An antibody Fv against a phage gp6-like head-tail connector protein

An aspartate in a loop, with a histidine beside it, is the landmark of this site on a phage gp6-like head-tail connector protein from Mycobacteriaceae. All structures and binding effects here are computed, not measured.

Target: MAAVTATQLGAYLNRTLNTTQADAVITMVTSLAESYTRGVGFTDHIPNSEIAAVVLGASARVISNARGLEFSEQYGPQSVAFHAAFGSWTVAEVFCLNRFRRRSA

Starting Fv: VH: EVQLVESGGGLVQPGGSLRLSCAASGFLFSYKPMTWVRQAPGKGLEWVSYISRSSKTIYYADSVKGRFTISRDNSKNTLYLQMNSLRAEDTAVYYCARKVSYTDRPVMDVWGQGTLVTVSS VL: DIQMTQSPSSLSASVGDRVTITCQASQDISKYLNWYQQKPGKAPKLLIYDASSLQTGVPSRFSGSGSGTDFTFTISSLQPEDIATYYCQQSDSYHWTFGQGTKVEIK

Modelled complex:
């Protein structure tokens, strides 16, 4: 299990990132992934490698969709600004996350 | 804004107990490991304790092990330090501090302003 | 425990001077050395992590270098607001010890 880092995100995007913004985005995306799986695939709020890959890709999408807006830690995953940049999980992301979601029925 | 605010410091006699609180705001508290660091008057900084995001991993300095208990309530965005069997050498300003997320190592990027604990007869 | 020794324990310099503080670890700590600034009556503030990485929002006159056991912190041109005590901290091994601090004053 490994937390997704701003360094990984910068390498993924082949860009130098604002570390504070990158960290805030990663944390918000991680919290959304954990909510989706209801904690399955997480230990100590840290995702397994498969969910971490989803978090990395979705974080990259948020950074790419920000259009000059710099996210800070104060936005939160439920903020309108964050949701606008995040959009929704992609089909591929849902396919991965569903492997870790508990069935209710 | 990102903030940490300690409270609960005061004057206590040797052998007494005190509970410190650290209220967090402006960030996702449950996704950040936390620490306590203290500073005796006129002295340097000394790490006291560490707690992981969901309390799965906890560390103490040898000088406080068995007497102090770190805990957190993620639903209240609050970090605690229960201090028992207090000694004169525990007299210090106690800071809560947040571990950065972008390194695996305990580097502290946000600090509270501290709360003074005085252990004196 | 890893002992962290800073030098000097205090210094006095003029505005505009280059200031250098060293930190020596009692064993190899790789790059896991951090620098904090503490102004009188205030909480510490992170300046540099992992020997040389500048924290967001920290002025570029601050820099760090080194690896292994010997580390250097530099203020390229001392400003009046840089009056503070500076601490190194190793984050390599459990107990994550701090140096004893270096007090920086203006002449």
């Amino acid at each position: 299990m490994a937390a997704v880092t701003a360094t990984q995100l910068g390498a993924y995007l082949n860009r130098t990132l604002n570390t504070t913004q990158a960290d805030a985005v990663i944390t918000m995306v991680t919290s959304l992934a954990e909510s989706y799986t209801r904690g399955v695939g997480f230990t100590d709020h840290i995702p397994n490698s498969e969910i971490a890959a989803v978090v990395l890709g979705a974080s990259a999408r948020v950074i790419s969709n920000a259009r000059g807006l710099e996210f800070s830690e104060q936005y939160g995953p439920q903020s309108v600004a964050f949701h606008a940049a995040f959009g929704s999980w992609t089909v591929a992301e849902v396919f991965c996350l569903n492997r870790f979601r508990r069935r209710s029925a | 804004e990102v903030q940490l605010v300690e409270s609960g410091g005061g004057l206590v006699q040797p052998g007494g107990s005190l509970r410190l609180s650290c209220a967090a705001s402006g960030f996702l508290f449950s996704y950040k490991p936390m620490t306590w660091v203290r500073q005796a008057p006129g002295k340097g900084l000394e790490w006291v304790s560490y707690i992981s995001r969901s309390s799965k991993t906890i560390y103490y300095a040898d000088s406080v092990k068995g007497r102090f208990t770190i805990s957190r309530d993620n639903s209240k965005n609050t970090l605690y330090l229960q201090m028992n069997s207090l000694r004169a050498e525990d007299t210090a300003v106690y800071y809560c501090a947040r571990k950065v997320s972008y390194t695996d190592r305990p580097v502290m990027d946000v600090w509270g302003q501290g709360t003074l604990v005085t252990v004196s007869s | 425990d890893i002992q962290m020794t800073q030098s000097p324990s205090s210094l006095s310099a003029s505005v505009g001077d280059r200031v250098t503080i060293t930190c020596q670890a009692s064993q190899d700590i790789s790059k896991y050395l951090n620098w904090y600034q503490q102004k009188p009556g205030k909480a510490p503030k992170l300046l540099i992590y992992d020997a040389s990485s500048l924290q967001t929002g920290v002025p570029s006159r601050f820099s760090g270098s080194g690896s292994g056991t010997d580390f250097t912190f530099t203020i390229s041109s001392l400003q009046p607001e840089d009056i503070a005590t500076y601490y190194c901290q190793q984050s390599d091994s459990y107990h994550w010890t701090f140096g004893q601090g270096t007090k920086v004053e203006i002449k």

Numbering runs sequentially along each chain. Binder residues and swaps carry VH or VL; all other residues are the target's. At the start, CDR-H2 meets that aspartate, Asp44, and its neighbour His45, while CDR-H1 lies against the helix bearing Asp23, Thr27 and Glu34. This design is our current lead.

1. The VH R53H/VH R98Y/VL T56Q mutant seems, by prediction, to bind far more weakly than the current lead. VH Arg53 normally lies along Asp44, His45 and Ile46, VH Arg98 forms a salt bridge with Glu73, and VL Thr56 hydrogen-bonds to Thr20. The mutant has no reliable pose, but losing two arginines near acidic residues is a plausible cost.

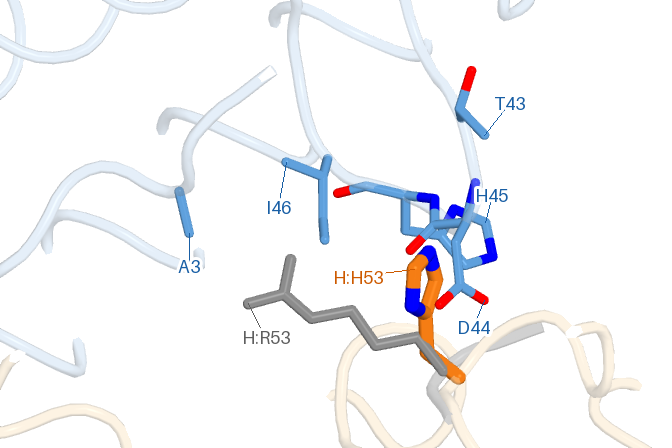
VH R53H laid onto the earlier pose near Asp44, His45 and Ile46, with the old side chain gray, the new one orange and the target blue. Each close-up shows one of several predicted models, with close polar atoms joined by dashes; some don't hold up in repeat predictions, and the text doesn't count them.

2. As a result of VH K32E/VH R53K/VL T56I, predicted affinity falls steeply, and the complex cannot be modelled with confidence. Glutamate would turn the salt bridge between VH Lys32 and Asp23 into a repulsion. Lysine keeps the charge of VH Arg53 without its flat guanidinium, and isoleucine lacks the hydroxyl of VL Thr56.

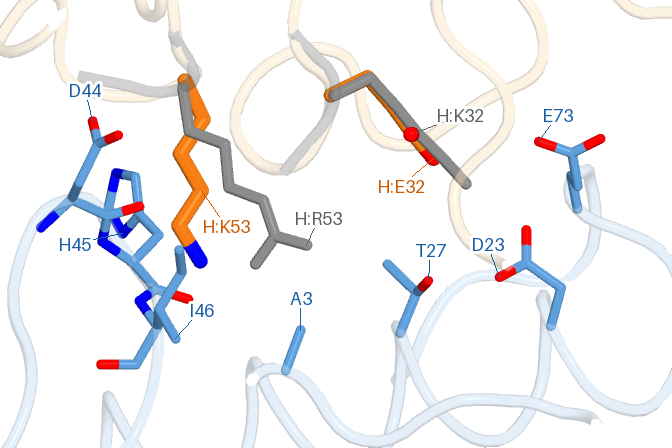
VH R53K and VH K32E laid onto the earlier pose near Asp23, Asp44 and His45.

3. Here VH Y31I/VH S54K lowers computed binding sharply. VH Tyr31 rests on Thr27, Thr30, Ser31 and His45 and hydrogen-bonds to Glu34, a reach isoleucine probably cannot match. VH Ser54 hydrogen-bonds to Asp44 and His45, where lysine may be too long despite its suitable charge. No dependable pose exists to check either idea.

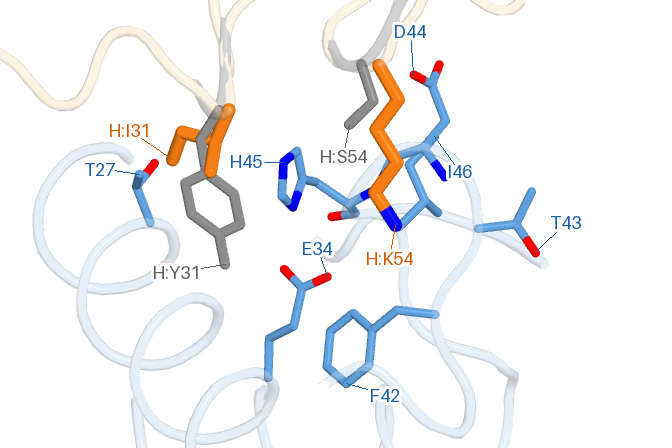
VH Y31I and VH S54K laid onto the earlier pose near Thr27, Glu34, Asp44 and His45.

4. If the binder takes on VH R98Y/VH Y102L, its engagement is predicted to be badly impaired. The salt bridge to Glu73 is again given up, along with the ring that VH Tyr102 sets against Ala6 and Thr19. Where leucine would sit is uncertain, and either swap could be responsible.

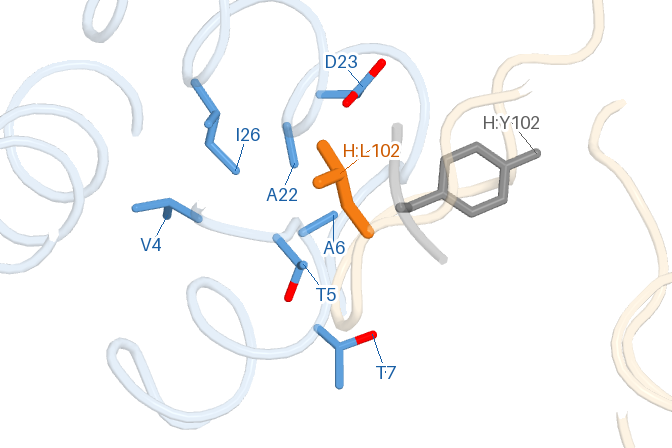
VH Y102L laid onto the earlier pose near Ala6, Thr7 and Asp23.

5. Taken as a whole, VH G26V/VH Y31R may well bind much less tightly, the prediction yielding no convincing complex. VH Gly26 only grazes Glu73 and Gln74, but valine could restrict the loop's backbone. Arginine might pair with Glu34, yet it probably covers the helix less well than the ring of VH Tyr31.

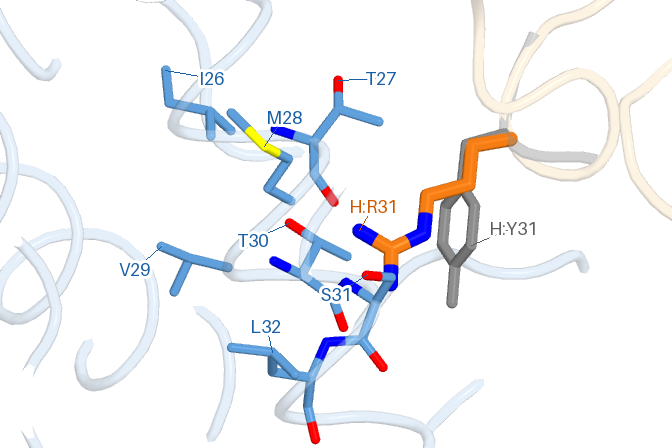
VH Y31R laid onto the earlier pose near Thr27, Thr30 and Ser31.

6. It seems that VH K32R/VH S54K/VH S101A has far weaker predicted binding than the current lead. Arginine retains the charge facing Asp23, and VH Ser101 only brushes Thr5 and Asp23. Lysine in place of the compact VH Ser54 is therefore again a suspect, though without a trustworthy pose that remains an inference.

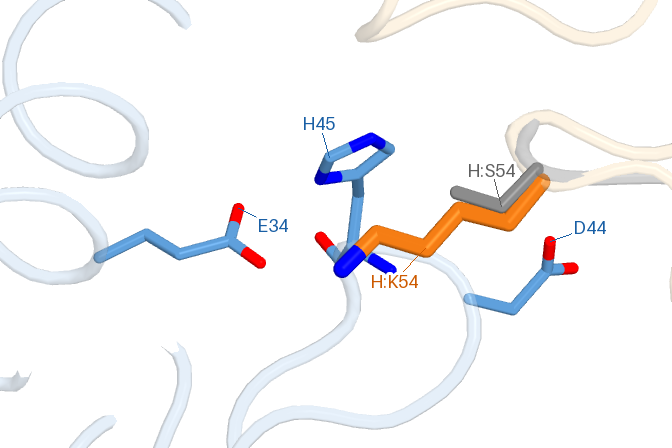
VH S54K laid onto the earlier pose near Glu34, Asp44 and His45.

7. With VH L28W/VH S54H, expected affinity drops heavily and the pose becomes uncertain. VH Leu28 fits against Thr27, Met28 and Pro77, while VH Ser54 sits close against Asp44. Both swaps put rings where smaller side chains already make contact, which suggests crowding.

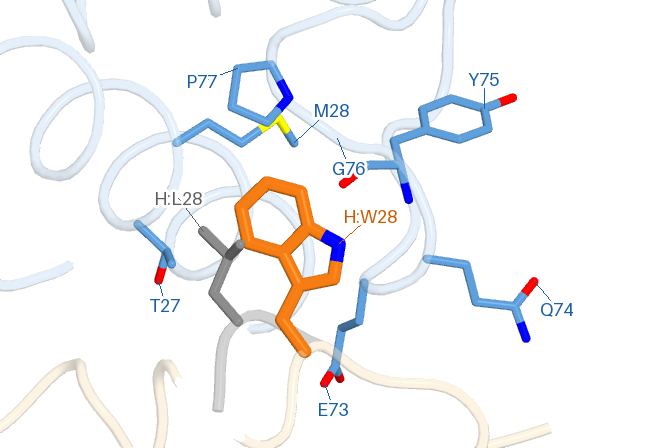
VH L28W near Thr27, Met28 and Pro77.

8. Here VH K32R/VL Y49W greatly reduces modelled binding, leaving no credible pose. Arginine could in principle still pair with Asp23, and VL Tyr49 makes only glancing contact with Thr19, so the contacts explain little. Extra bulk at either position may be the trouble.

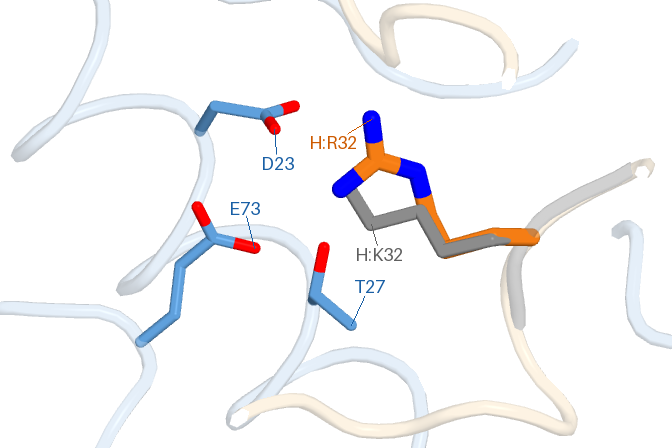
VH K32R laid onto the earlier pose near Asp23, Thr27 and Glu73.

9. If the binder takes on VH S30T/VL Y94S, its engagement is predicted to be enhanced. VH Ser30 hardly reaches His45, whereas threonine, with its extra methyl, packs against it. VH Ser54 gains a hydrogen bond to Asp44, giving up its packing there and its bond to His45. VL position 94 makes no lasting contact either way, so threonine offers the visible explanation, though it is not tested alone. This mutant becomes the current lead.

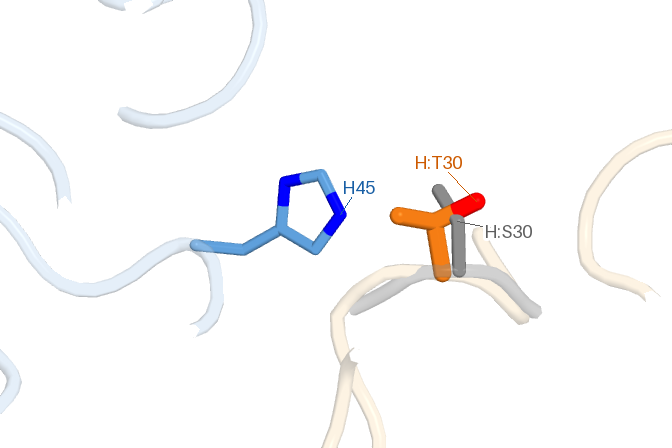
VH S30T beside His45.

10. Taken together, VH T30S/VH K99L/VH T103S may well bind far less tightly, with no reliable pose predicted. Restoring serine removes the methyl against His45, but the starting design docks with serine there. Neither VH Lys99 nor VH Thr103 steadily touches the target, so a change in the shape of CDR-H3 is one possible cause.

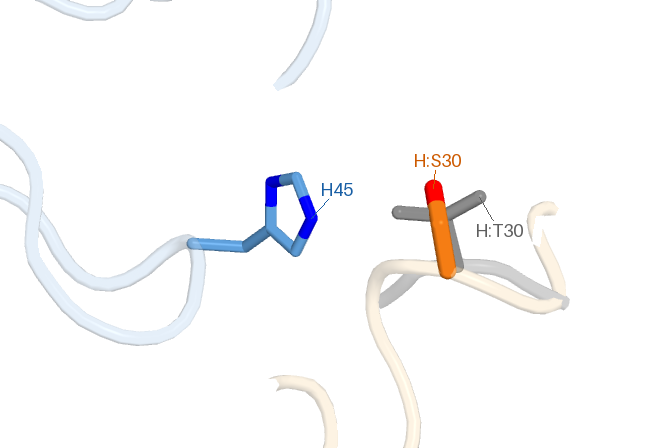
VH T30S laid onto the earlier pose beside His45.

11. The VH Y31F/VH R53A/VH K56P mutant seems in the model to bind much more weakly, and cannot be placed confidently. Phenylalanine lacks the hydroxyl for Glu34, alanine removes most of the side chain lying along Asp44 to Ile46, and proline replaces a lysine packed against Asp44. Any of these could contribute.

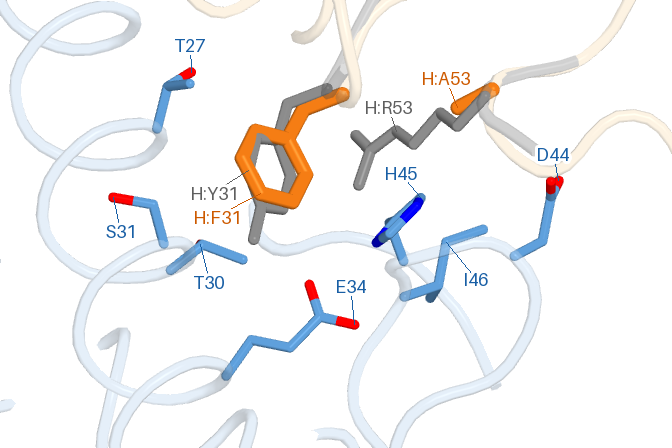
VH Y31F and VH R53A laid onto the earlier pose near Glu34, Asp44, His45 and Ile46.

12. As a result of VH P33E/VH T103S/VL D92Y, predicted affinity increases greatly. VH Glu33 and VL Tyr92, like their predecessors, make no steady contact, and VH Ser103 just skims Thr5 and Thr7. The gains lie elsewhere: VH Lys32 adds a salt bridge to Glu73 and a hydrogen bond to Thr27, and VH Val100 packs against Asp23, while VH Val2 leaves Glu73. The loops perhaps settle differently, but no single swap can be credited. All three carry forward into the current lead.

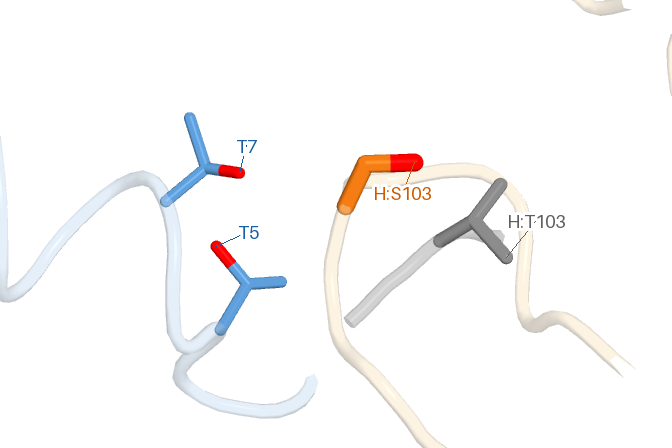
VH T103S near Thr5 and Thr7.

13. Here VH S101F/VH S103N cuts computed binding severely. In the current lead, VH Ser101 nestles against Thr5 and forms a main-chain hydrogen bond with Ala6, with VH Ser103 close by. Larger side chains may push these backbones apart, although the mutant's pose is too uncertain to show it.

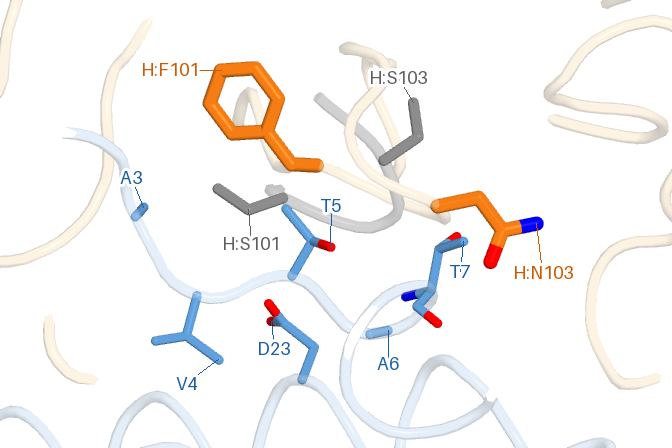
VH S101F and VH S103N laid onto the earlier pose near Thr5, Ala6 and Thr7.

14. If the binder takes on VH S52R/VH S101G, its engagement is expected to suffer greatly, and no secure pose emerges. VH Ser52 hydrogen-bonds to Asp44, and arginine may overshoot that partner. Glycine could keep the main-chain bond to Ala6, but has no side chain for Thr5 and may loosen the loop.

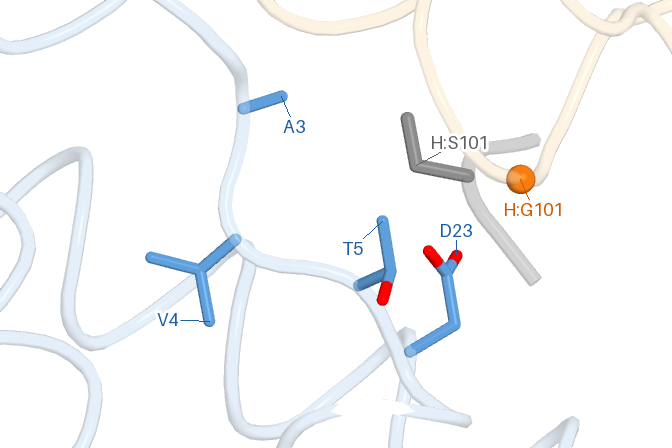
VH S101G laid onto the earlier pose near Thr5 and Asp23.

15. As a pair, VH F27K/VL Y49N may well bind far less tightly, according to the prediction. VH Phe27 packs against Glu73, whereas lysine merely grazes Glu73 and Gln74 and forms no salt bridge. VL Asn49 loses the tyrosine's faint contact with Thr19. VH Ser101 gains a backbone hydrogen bond to Asp23, but VH Thr30 leaves His45, VH Lys56 leaves Thr43, and VH Asp109 comes close to the like-charged Asp23. These shifts probably explain the decline.

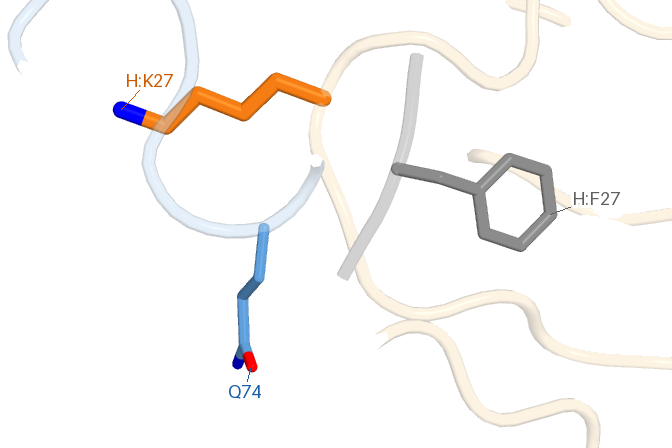
VH F27K near Gln74, with the old binder laid onto the new pose.

The best design is mutant 12, carrying VH S30T/VH P33E/VH T103S/VL D92Y/VL Y94S. It is predicted to bind far better than the start, with a confidently modelled interface.

Final Fv: VH: EVQLVESGGGLVQPGGSLRLSCAASGFLFTYKEMTWVRQAPGKGLEWVSYISRSSKTIYYADSVKGRFTISRDNSKNTLYLQMNSLRAEDTAVYYCARKVSYSDRPVMDVWGQGTLVTVSS VL: DIQMTQSPSSLSASVGDRVTITCQASQDISKYLNWYQQKPGKAPKLLIYDASSLQTGVPSRFSGSGSGTDFTFTISSLQPEDIATYYCQQSYSSHWTFGQGTKVEIK

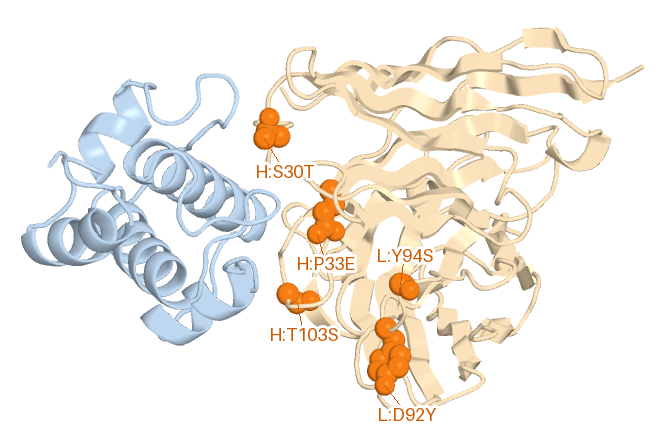
The whole final complex, with the target pale blue, the binder pale orange and side chains that differ from the start as orange spheres.

So what does this target want? Around Asp44 and His45, the predictions favor small hydroxyl side chains at VH 30, 52 and 54, with long basic ones at VH 53 and 56. Along the helix they favor VH Leu28 against Thr27 and Met28, and VH Tyr31, whose hydroxyl reaches Glu34. The acidic Asp23 and Glu73 suit VH Lys32, with VH Arg98 and the ring of VH Phe27 also meeting Glu73. In CDR-H3, VH Val100 covers Asp23, a small VH Ser101 accompanies backbone pairing with Ala6, and VH Tyr102 bonds to Thr7 and Thr20. VL Thr56 supplies hydrogen bonds to Asn18 and Thr19.

Since every mutant combines swaps, these preferences are inferences. The predictions argue against bulk at the closely fitted serines, against giving up the contacting aromatic rings or arginines, and against negative charge near Asp23.